# Designing a minibinder against the DNA polymerase III chi subunit

The target is the chi subunit of DNA polymerase III from Burkholderiales, an accessory part of the bacterial replication machinery. The site poses a mixed chemical problem. Target residues Trp77, Phe84, Pro86 and Met88 form a greasy, partly aromatic surface, with Val99 and Leu100 on a neighboring loop. Beside them sits the positive charge of Arg102, and the loop backbones carry polar groups that look for hydrogen-bond partners. A binder has to cover the grease and satisfy the polar groups too.

Target sequence: MSGEADGRVPTPGATAVAGRDPRAGAPGTGREIEFHLGVADKFDYACRLLRKIHARQLRCVVIGDARALTRLDAQLWSFDPQSFLPHMRLRAGQAIDPVLVRTPLWLADEAAVAGPADVLLNLGPQPADPQTLAQWARVVELVGDDEADLQAARQRWRLYRQAGHAPRDMRRDAGAGTGQGAPATPSADA

The starting binder is a small helical protein. Its helix 1 crosses most of the site, while helix 2 reaches Phe84 and His54.

Starting design: MALSPDDEEFLSEHFYAYYYSGAQHVDKEDAVDRAFDHLKRRFPDIPEDLLDDAFERLRRAVQ

Structure prediction before any mutation:
Amino acid sequence: MSGEADGRVPTPGATAVAGRDPRAGAPGTGREIEFHLGVADKFDYACRLLRKIHARQLRCVVIGDARALTRLDAQLWSFDPQSFLPHMRLRAGQAIDPVLVRTPLWLADEAAVAGPADVLLNLGPQPADPQTLAQWARVVELVGDDEADLQAARQRWRLYRQAGHAPRDMRRDAGAGTGQGAPATPSADA
Amino acid sequence: MALSPDDEEFLSEHFYAYYYSGAQHVDKEDAVDRAFDHLKRRFPDIPEDLLDDAFERLRRAVQ
Repeated sequence: MSGEADGRVPTPGATAVAGRDPRAGAPGTGREIEFHLGVADKFDYACRLLRKIHARQLRCVVIGDARALTRLDAQLWSFDPQSFLPHMRLRAGQAIDPVLVRTPLWLADEAAVAGPADVLLNLGPQPADPQTLAQWARVVELVGDDEADLQAARQRWRLYRQAGHAPRDMRRDAGAGTGQGAPATPSADA
Repeated sequence: MALSPDDEEFLSEHFYAYYYSGAQHVDKEDAVDRAFDHLKRRFPDIPEDLLDDAFERLRRAVQ
């Protein structure tokens, strides 16, 4: 009967300090977070998504564990023989060389040092910092189809809800009410 | 006709990002060629003869 204890979010700082916490952000400013679930090959999926983001003249920061970022780095180089996707790896503690200011795709151990960008793409399994999510125009969480990745995604989902954000299952939402197909891999327009 | 200074700066900034990304994986000549091919596909509205002039300057700048 009472499932509220499981989903209960600590009251945001409204009761602790009325409006004084500059890091709390504006009330009601939780953001949508797209969860793309059941992805059989996260790296192929990420490459396809990054190609679309790049074609739209947008910048993206990808976060994930170091092994995943190393694999994505190599795959982005070879993914599209017609048009390579320019990208750079940014390791913890590295500063961005100013000559790289127009780099469209960053693969970063820490999103905070990658500079301004439009999209955050999280390969998991660790969450993004929930306090920074409002600054992105779009936040995408990829979730593979194995049980460990699903469990890690459930933990990220709960954390984001507790922080006041609105995670959404994109496959369910895209298919449930609009008749539009999921936009996860738009085919070439005909 | 010639690209505006703002357009040349825009192209050079993108060229350097693309060139250094590619130069991690292939030699400099290949990285230059790939960066130019990518720029042509990404900015198709710029006339090719104007791009070719800018590309000659950029090729010299990284050699």

Every structure and effect below is a structure prediction model's estimate of the interface, and no experiment has confirmed any of it.

## p.Phe10Tyr/p.Tyr20Ile/p.Arg34Trp

In the starting binder, Phe10 and Tyr20 lie on helix 1, against target Arg102 and against Val99 and Leu100. Arg34, on helix 2, covers Trp77 and Phe84. The triple mutation in the binder, when compared with the best design so far, produces looser predicted binding, so the starting design stays in place. The model finds no dependable placement for the new side chains. Ile20 gives up an aromatic ring, which may contribute, but the three mutations can't be separated.

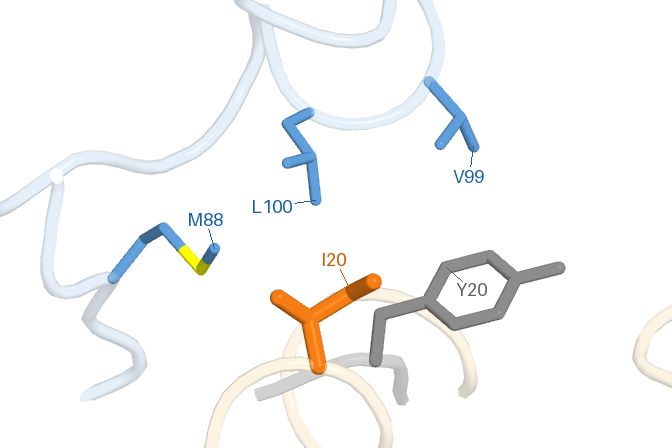
Close-up of p.Tyr20Ile near target Met88, Val99 and Leu100, with the old side chain in gray, the new one in orange and the target's residues in blue. Each close-up shows one of several predicted models, with close polar atoms joined by dashes; the text follows the consensus of the predictions, so the two can differ.

## p.His14Tyr/p.Ala35Val/p.Arg42Thr

Binder His14 rests on target Arg102, and Ala35 has no steady contact. Arg42, on helix 2, lies along His54 and Gln57 and hydrogen-bonds to Gln57 and to the backbone of His54. Here the triple mutation lowers predicted binding, and the best design so far is unchanged. No reliable new contacts emerge. Thr42 is much shorter than Arg and probably can't replace its reach, though its share of the loss is unknown.

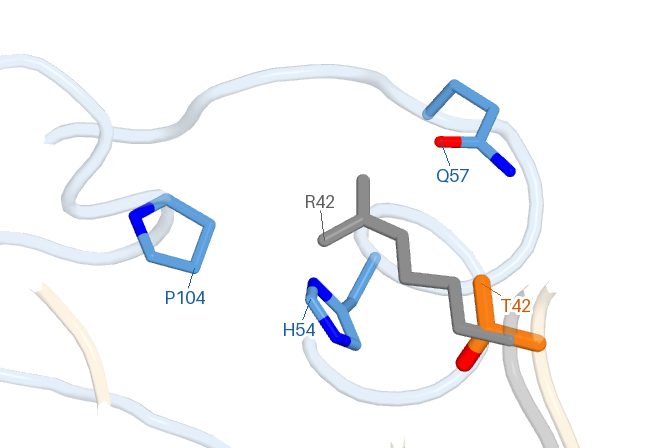
Close-up of p.Arg42Thr near target His54, Gln57 and Pro104, with the variant laid onto the earlier design's pose.

## p.Glu13Gln/p.Tyr20Ile/p.Phe43Leu

Glu13 of the binder forms a salt bridge with target Arg102. Tyr20 again covers Val99 and Leu100, and Phe43, in a loop, has no steady partner. So here's the deal with this variant: it is predicted to bind the target worse, and it is set aside. Its interface is too uncertain to read. Gln13 is neutral, so it can't form the salt bridge, a plausible part of the loss.

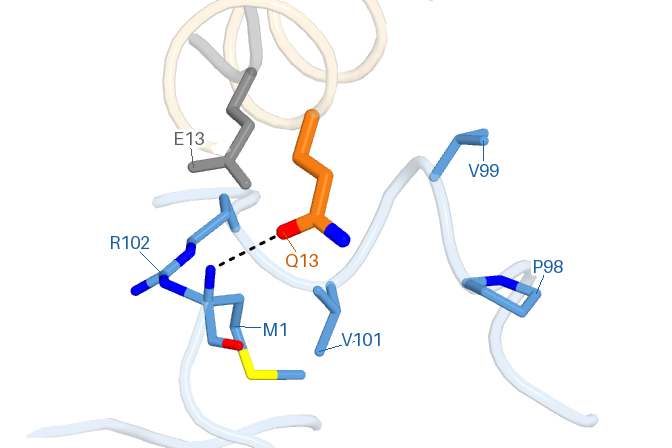
Close-up of p.Glu13Gln near target Val99, Val101 and Arg102, with Met1 and Pro98 also drawn.

## p.Ser21Gln/p.Gln24Val/p.Arg41Glu

Binder Ser21 sits against target Pro86 and hydrogen-bonds to the backbone of His87. Gln24, one turn along helix 1, covers Met88, and Arg41 on helix 2 only grazes Gln82. The triple mutation in the binder, when compared with the best design so far, produces looser predicted binding and isn't kept. The replacements have no trustworthy position. Gln21 is considerably larger than Ser and may crowd its spot, but the other two changes could matter as much.

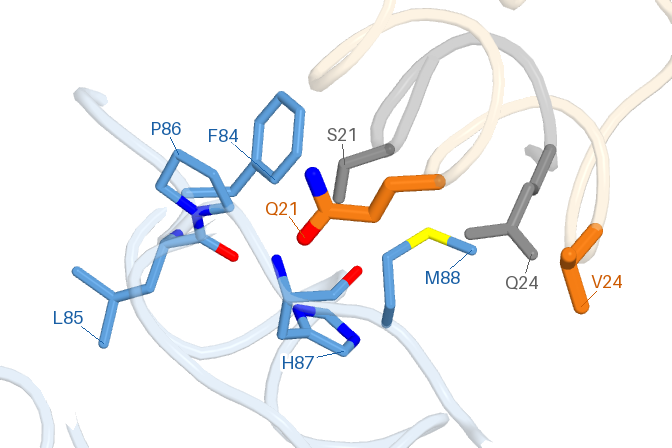
Close-up of p.Ser21Gln and p.Gln24Val near target Phe84, Pro86, His87 and Met88, with Leu85 also drawn.

## p.Gln24Tyr/p.Val26Ile/p.Arg42Thr

Gln24 covers target Met88, Val26 touches Trp77 from the loop after helix 1, and Arg42 holds His54 and Gln57. Here the triple mutation lowers predicted binding, and the best design so far stays as it was. The model can't place the new residues with confidence. Thr42 again lacks the length and charge of Arg, a possible cause among three.

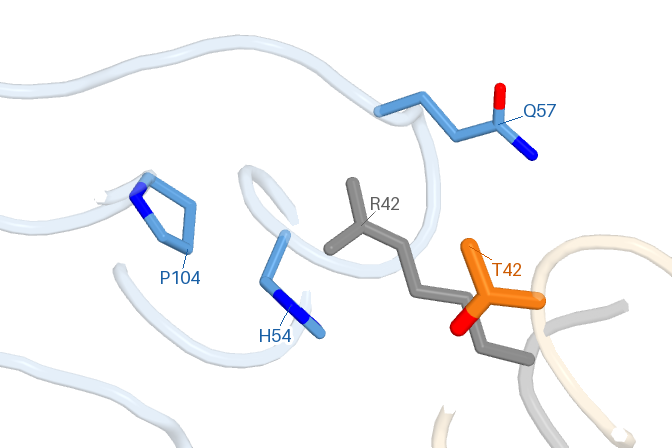
Close-up of p.Arg42Thr near target His54, Gln57 and Pro104.

## p.Glu13Met/p.Arg41Asn/p.Arg42Met

This variant changes the Glu13 salt bridge to target Arg102, the slight Arg41 contact with Gln82, and the Arg42 hydrogen bonds to Gln57 and the His54 backbone. So here's the deal with it: it is predicted to bind the target worse, and none of its mutations is carried forward. No clear interface replaces the old one. Met can't supply the charge at position 13 or the hydrogen bonds at position 42, which probably hurts, in proportions unknown.

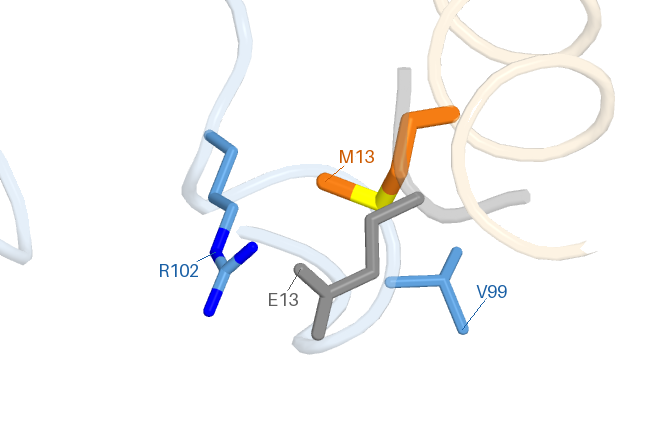
Close-up of p.Glu13Met near target Val99 and Arg102.

## p.Ser21Asp

This single mutation tests Ser21, which touches target Pro86 and hydrogen-bonds to the His87 backbone. p.Ser21Asp in the binder, when compared with the best design so far, produces looser predicted binding, so Ser21 remains. With nothing else altered, the loss belongs to this position. The contacts of Asp21 are not resolved, but swapping a neutral hydroxyl for a negative charge likely suits this spot poorly.

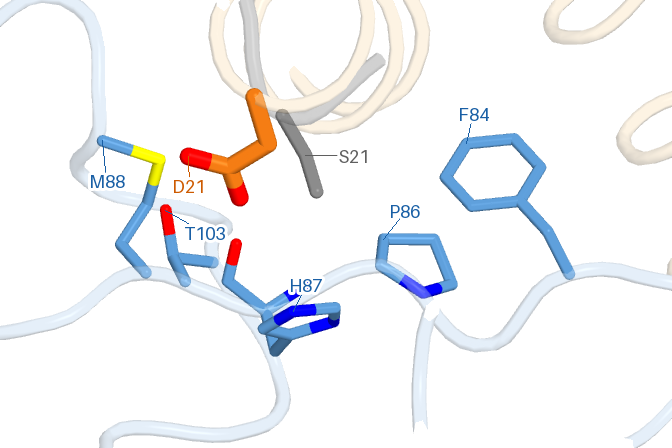
Close-up of p.Ser21Asp near target Pro86, His87 and Met88, with Phe84 and Thr103 also drawn and the variant laid onto the earlier design's pose.

## p.Glu13Trp/p.His25Val/p.Arg41His

Glu13 pairs with target Arg102, His25 lies on Trp77 near the end of helix 1, and Arg41 skims Gln82. Here the triple mutation lowers predicted binding, and the best design so far holds. The model gives no firm view of the new contacts. Trp13 brings bulk but no negative charge for Arg102, which may count against it; Val25 and His41 remain possible contributors.

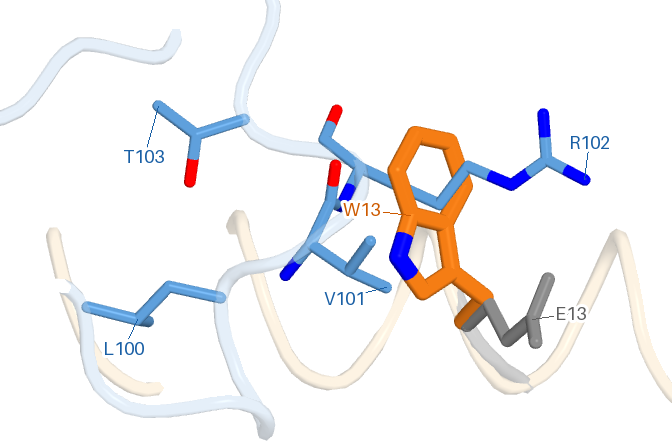
Close-up of p.Glu13Trp near target Leu100, Val101, Arg102 and Thr103, with the variant laid onto the earlier design's pose.

## p.His14Trp/p.Tyr20His/p.His25Arg

All three residues are on helix 1: His14 on target Arg102, Tyr20 on Val99 and Leu100, and His25 on Trp77. So here's the deal with this variant: it is predicted to bind the target far better, and all three mutations carry forward. Each new side chain keeps its predecessor's neighbors. Gln24 gains a hydrogen bond to the His87 backbone, while Arg34 loses Trp77. Trp14 offers Arg102 a larger aromatic face, a likely help, but the credit is shared.

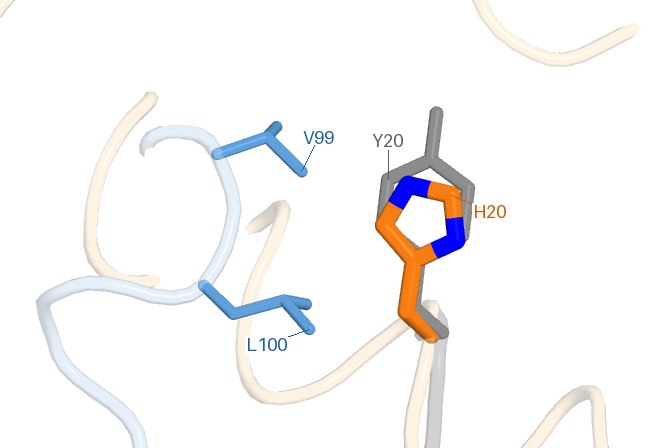
Close-up of p.Tyr20His near target Val99 and Leu100.

## p.Phe10Tyr/p.Ala17Pro/p.Arg25Trp

Phe10 and Ala17 both touch target Arg102, and the newly installed Arg25 lies on Trp77. The triple mutation in the binder, when compared with the best design so far, produces much looser predicted binding, and the previous residues stay. The interface can no longer be modelled with confidence. Proline tends to disrupt helices, so Pro17 may be damaging helix 1, although the variant doesn't isolate it.

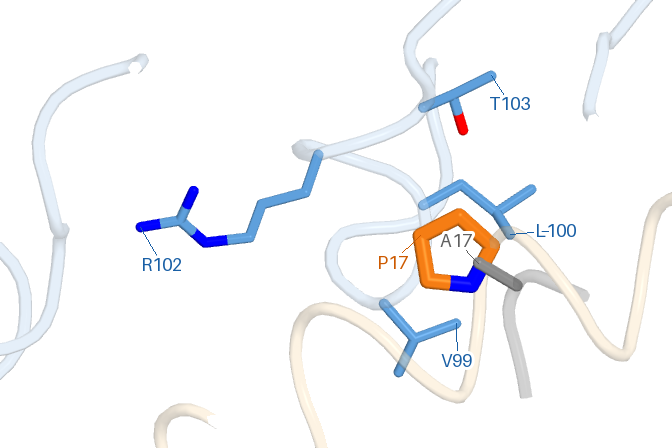
Close-up of p.Ala17Pro near target Val99, Leu100, Arg102 and Thr103.

## p.Ser21Leu

Ser21 still rests on target Pro86 and hydrogen-bonds to the backbone of His87. Here p.Ser21Leu lowers predicted binding by a large margin, and Ser21 stays. The mutation is alone, so the effect is its own. No settled contacts are available for Leu21, but it is bulkier than Ser and has no hydroxyl to make the hydrogen bond, a likely double cost.

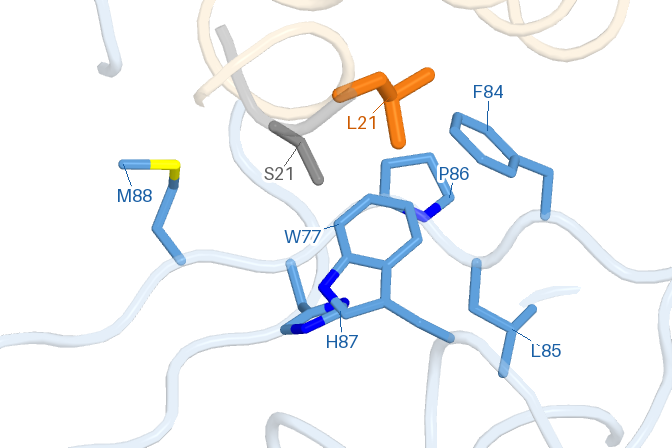
Close-up of p.Ser21Leu near target Phe84, Pro86, His87 and Met88, with Trp77 and Leu85 also drawn and the variant laid onto the earlier design's pose.

## p.Val26Leu

Val26 is in the loop after helix 1. In the best design so far it has only a marginal contact with target Phe84. So here's the deal with the p.Val26Leu variant: it is predicted to bind the target better, and Leu26 carries forward. The new side chain lies against Trp77. Leu is longer than Val, which probably lets it cover more of that aromatic surface.

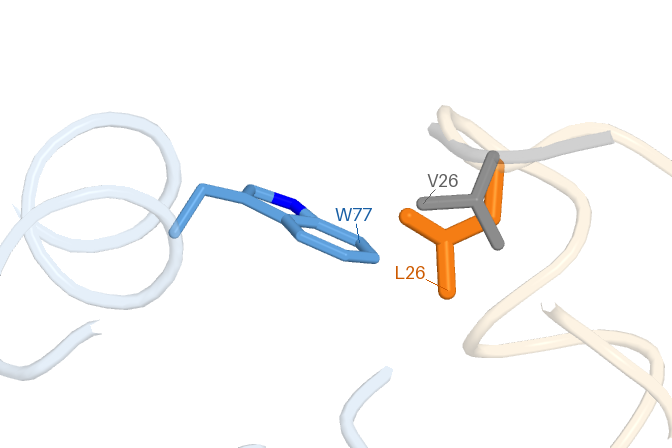
Close-up of p.Val26Leu near target Trp77, with the old binder laid onto the new pose.

## p.Asp7Arg/p.Gly22Ala/p.Arg34Tyr

Asp7 has no steady contact, Gly22 comes only just within reach of target Trp77 and Phe84, and Arg34 covers Phe84. The triple mutation in the binder, when compared with the best design so far, produces much looser predicted binding, so it is dropped. Yet Ala22 now meets Trp77, and Tyr34 meets both Trp77 and Phe84. The binder shifts, and His38 loses its hydrogen bond to the Phe84 backbone. The contacts alone don't explain so large a drop.

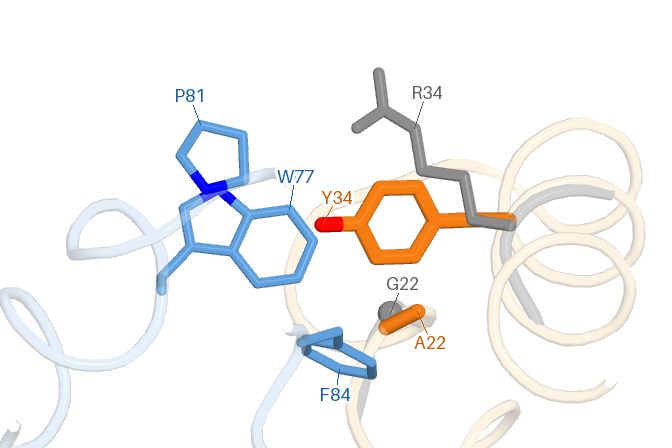
Close-up of p.Arg34Tyr and p.Gly22Ala near target Trp77, Pro81 and Phe84, with the old binder laid onto the new pose.

## p.Gly22Phe/p.His38Gln/p.Glu48Asn

Gly22 has little contact with target Trp77 and Phe84. His38, on helix 2, touches Phe84 and Pro86 and hydrogen-bonds to His54 and the Phe84 backbone; Glu48, on helix 3, touches nothing steadily. Here the triple mutation raises predicted binding, and all three changes carry forward. Phe22 covers Trp77 and Phe84, and Gln38 hydrogen-bonds to the backbones of Pro81 and Phe84. The pose shifts, bringing Trp14 onto His54 but costing Arg42 its bond to Gln57. Added aromatic surface at position 22 is a plausible reason, not an isolated one.

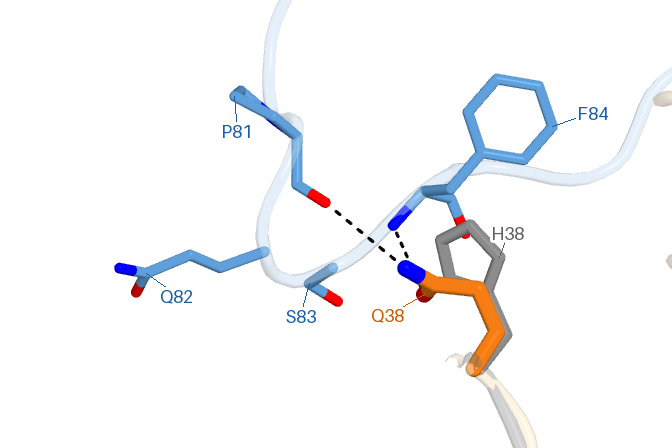
Close-up of p.His38Gln near target Pro81, Gln82, Ser83 and Phe84, with the old binder laid onto the new pose.

## p.Phe10Glu/p.Ala17Ile/p.Asp33Arg

Phe10 and Ala17 lie against target Arg102, while Asp33 has no steady contact. So here's the deal with this variant: it is predicted to bind the target about the same, and the best design so far is retained. Ile17 reaches Pro86, Arg102 and Thr103, and Arg41 gains a hydrogen bond to the Gln82 backbone. Against that, Glu10 loses Arg102, as does Trp14, and Gln38 loses its bond to Pro81. Gains and losses may simply offset.

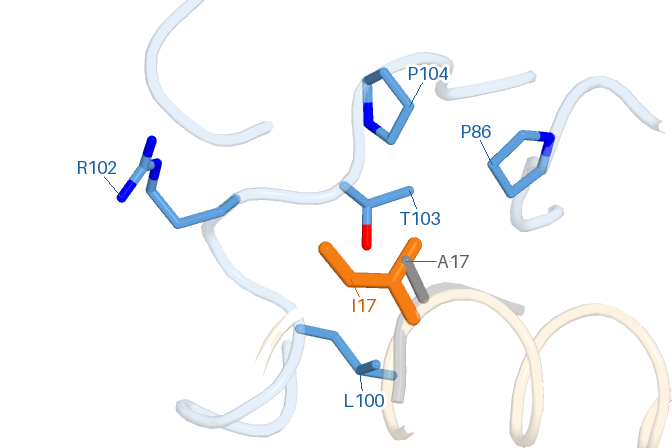
Close-up of p.Ala17Ile near target Pro86, Leu100, Arg102, Thr103 and Pro104.

## p.Glu13Leu/p.Ala17Ile/p.Leu26Ile

Glu13 now touches target Val101 as well as holding its salt bridge to Arg102. Ala17 is also on Arg102, and Leu26 is on Trp77. The triple mutation in the binder, when compared with the best design so far, produces much looser predicted binding and is rejected. The new arrangement is unresolved. Leu13 can't form the salt bridge, a probable contributor, but positions 17 and 26 change too.

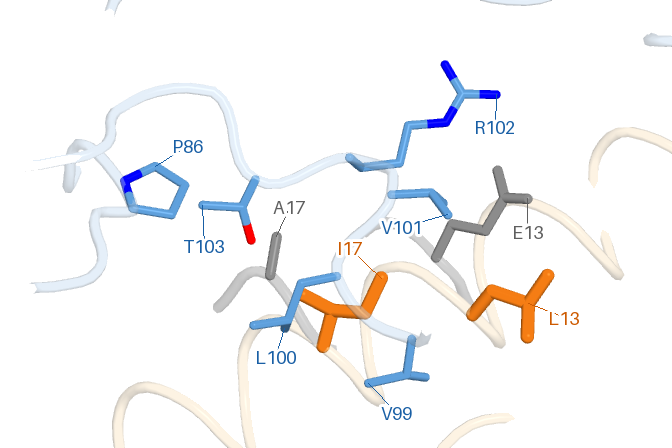
Close-up of p.Ala17Ile and p.Glu13Leu near target Pro86, Val99, Val101 and Arg102, with Leu100 and Thr103 also drawn and the variant laid onto the earlier design's pose.

## p.Tyr16Arg

Tyr16, on helix 1, rests against target Val99. Here p.Tyr16Arg keeps predicted binding steady, and Tyr16 is retained. Arg16 hydrogen-bonds to the Val99 backbone through its side chain. One kind of contact probably makes up for the other.

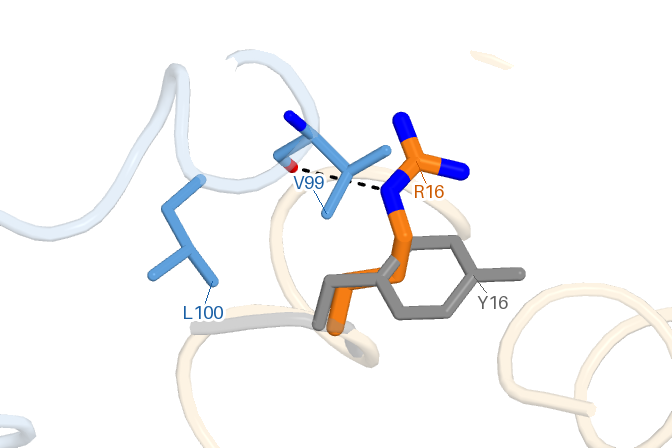
Close-up of p.Tyr16Arg near target Val99 and Leu100.

## p.Ala17Leu/p.Ser21Ala/p.Phe22Met

Ala17 touches target Arg102, Ser21 sits on Pro86 and hydrogen-bonds to the His87 backbone, and Phe22 covers Trp77 and Phe84. So here's the deal with this variant: it is predicted to bind the target far worse, and the best design so far stands. No dependable contacts replace the old ones. Ala21 has no hydroxyl for the hydrogen bond, which likely contributes, with the other two changes as possible partners.

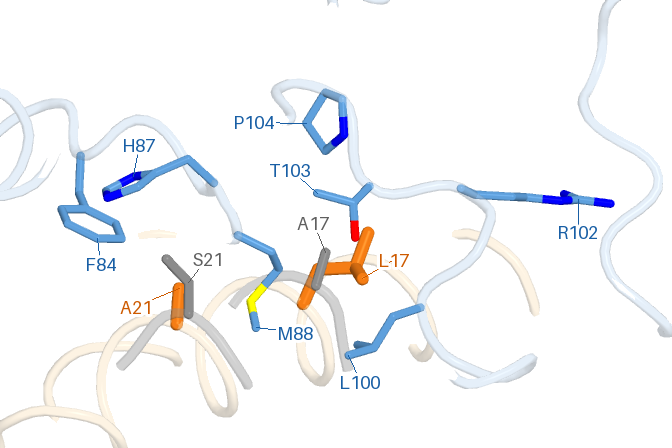
Close-up of p.Ser21Ala and p.Ala17Leu near target Phe84, His87, Met88 and Arg102, with Leu100, Thr103 and Pro104 also drawn.

## The final design

The overall best is the p.Gly22Phe/p.His38Gln/p.Glu48Asn variant, which also carries Trp14, His20, Arg25 and Leu26. It is predicted to bind far better than the starting design, with a confidently modelled interface.

Final design: MALSPDDEEFLSEWFYAYYHSFAQRLDKEDAVDRAFDQLKRRFPDIPNDLLDDAFERLRRAVQ

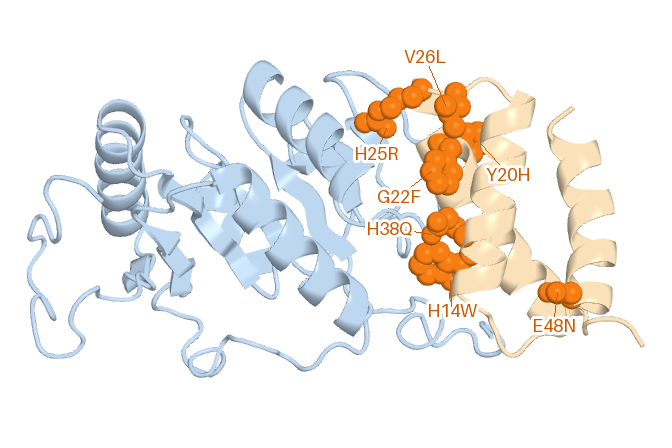
The whole final complex, with the target in pale blue, the binder in pale orange and the side chains that differ from the start as orange spheres.

## What this target wants from a binder

The predictions favor a helix 1 that alternates aromatic cover with well-placed polar groups. The clearest lesson is at position 21, where a small, neutral Ser touches Pro86 and hydrogen-bonds to the His87 backbone. Asp and Leu each fail there alone, and Gln and Ala appear only in losing combinations.

Around target Trp77, the predictions favor Leu at position 26, which beats Val in a direct comparison; Ile appears there only in losing combinations. Phe22 and Arg25 also cover Trp77, and Arg25 adds a salt bridge to Asp73 in the final model. Both arrive in winning combinations, so their separate worth is unproven.

Near Arg102, the predictions favor Glu13 for its negative charge and Trp14 for its aromatic face. Every replacement of Glu13 loses, though always alongside other changes. Ala17 is best left small: Pro and Leu occur only in large losses, and Ile once in a neutral variant and once in a large loss.

On helix 2, Gln38 serves the loop backbones and Arg42 reaches His54. Shorter or uncharged replacements for Arg42 appear only in losing combinations. Position 16 is more forgiving, since Tyr and Arg are predicted to do equally well.

What to avoid, then, is bulk or charge at position 21, loss of the negative charge facing Arg102, and proline within helix 1. New contacts are no guarantee either: the variant with Ala22 and Tyr34 gains several and is still predicted to bind far worse.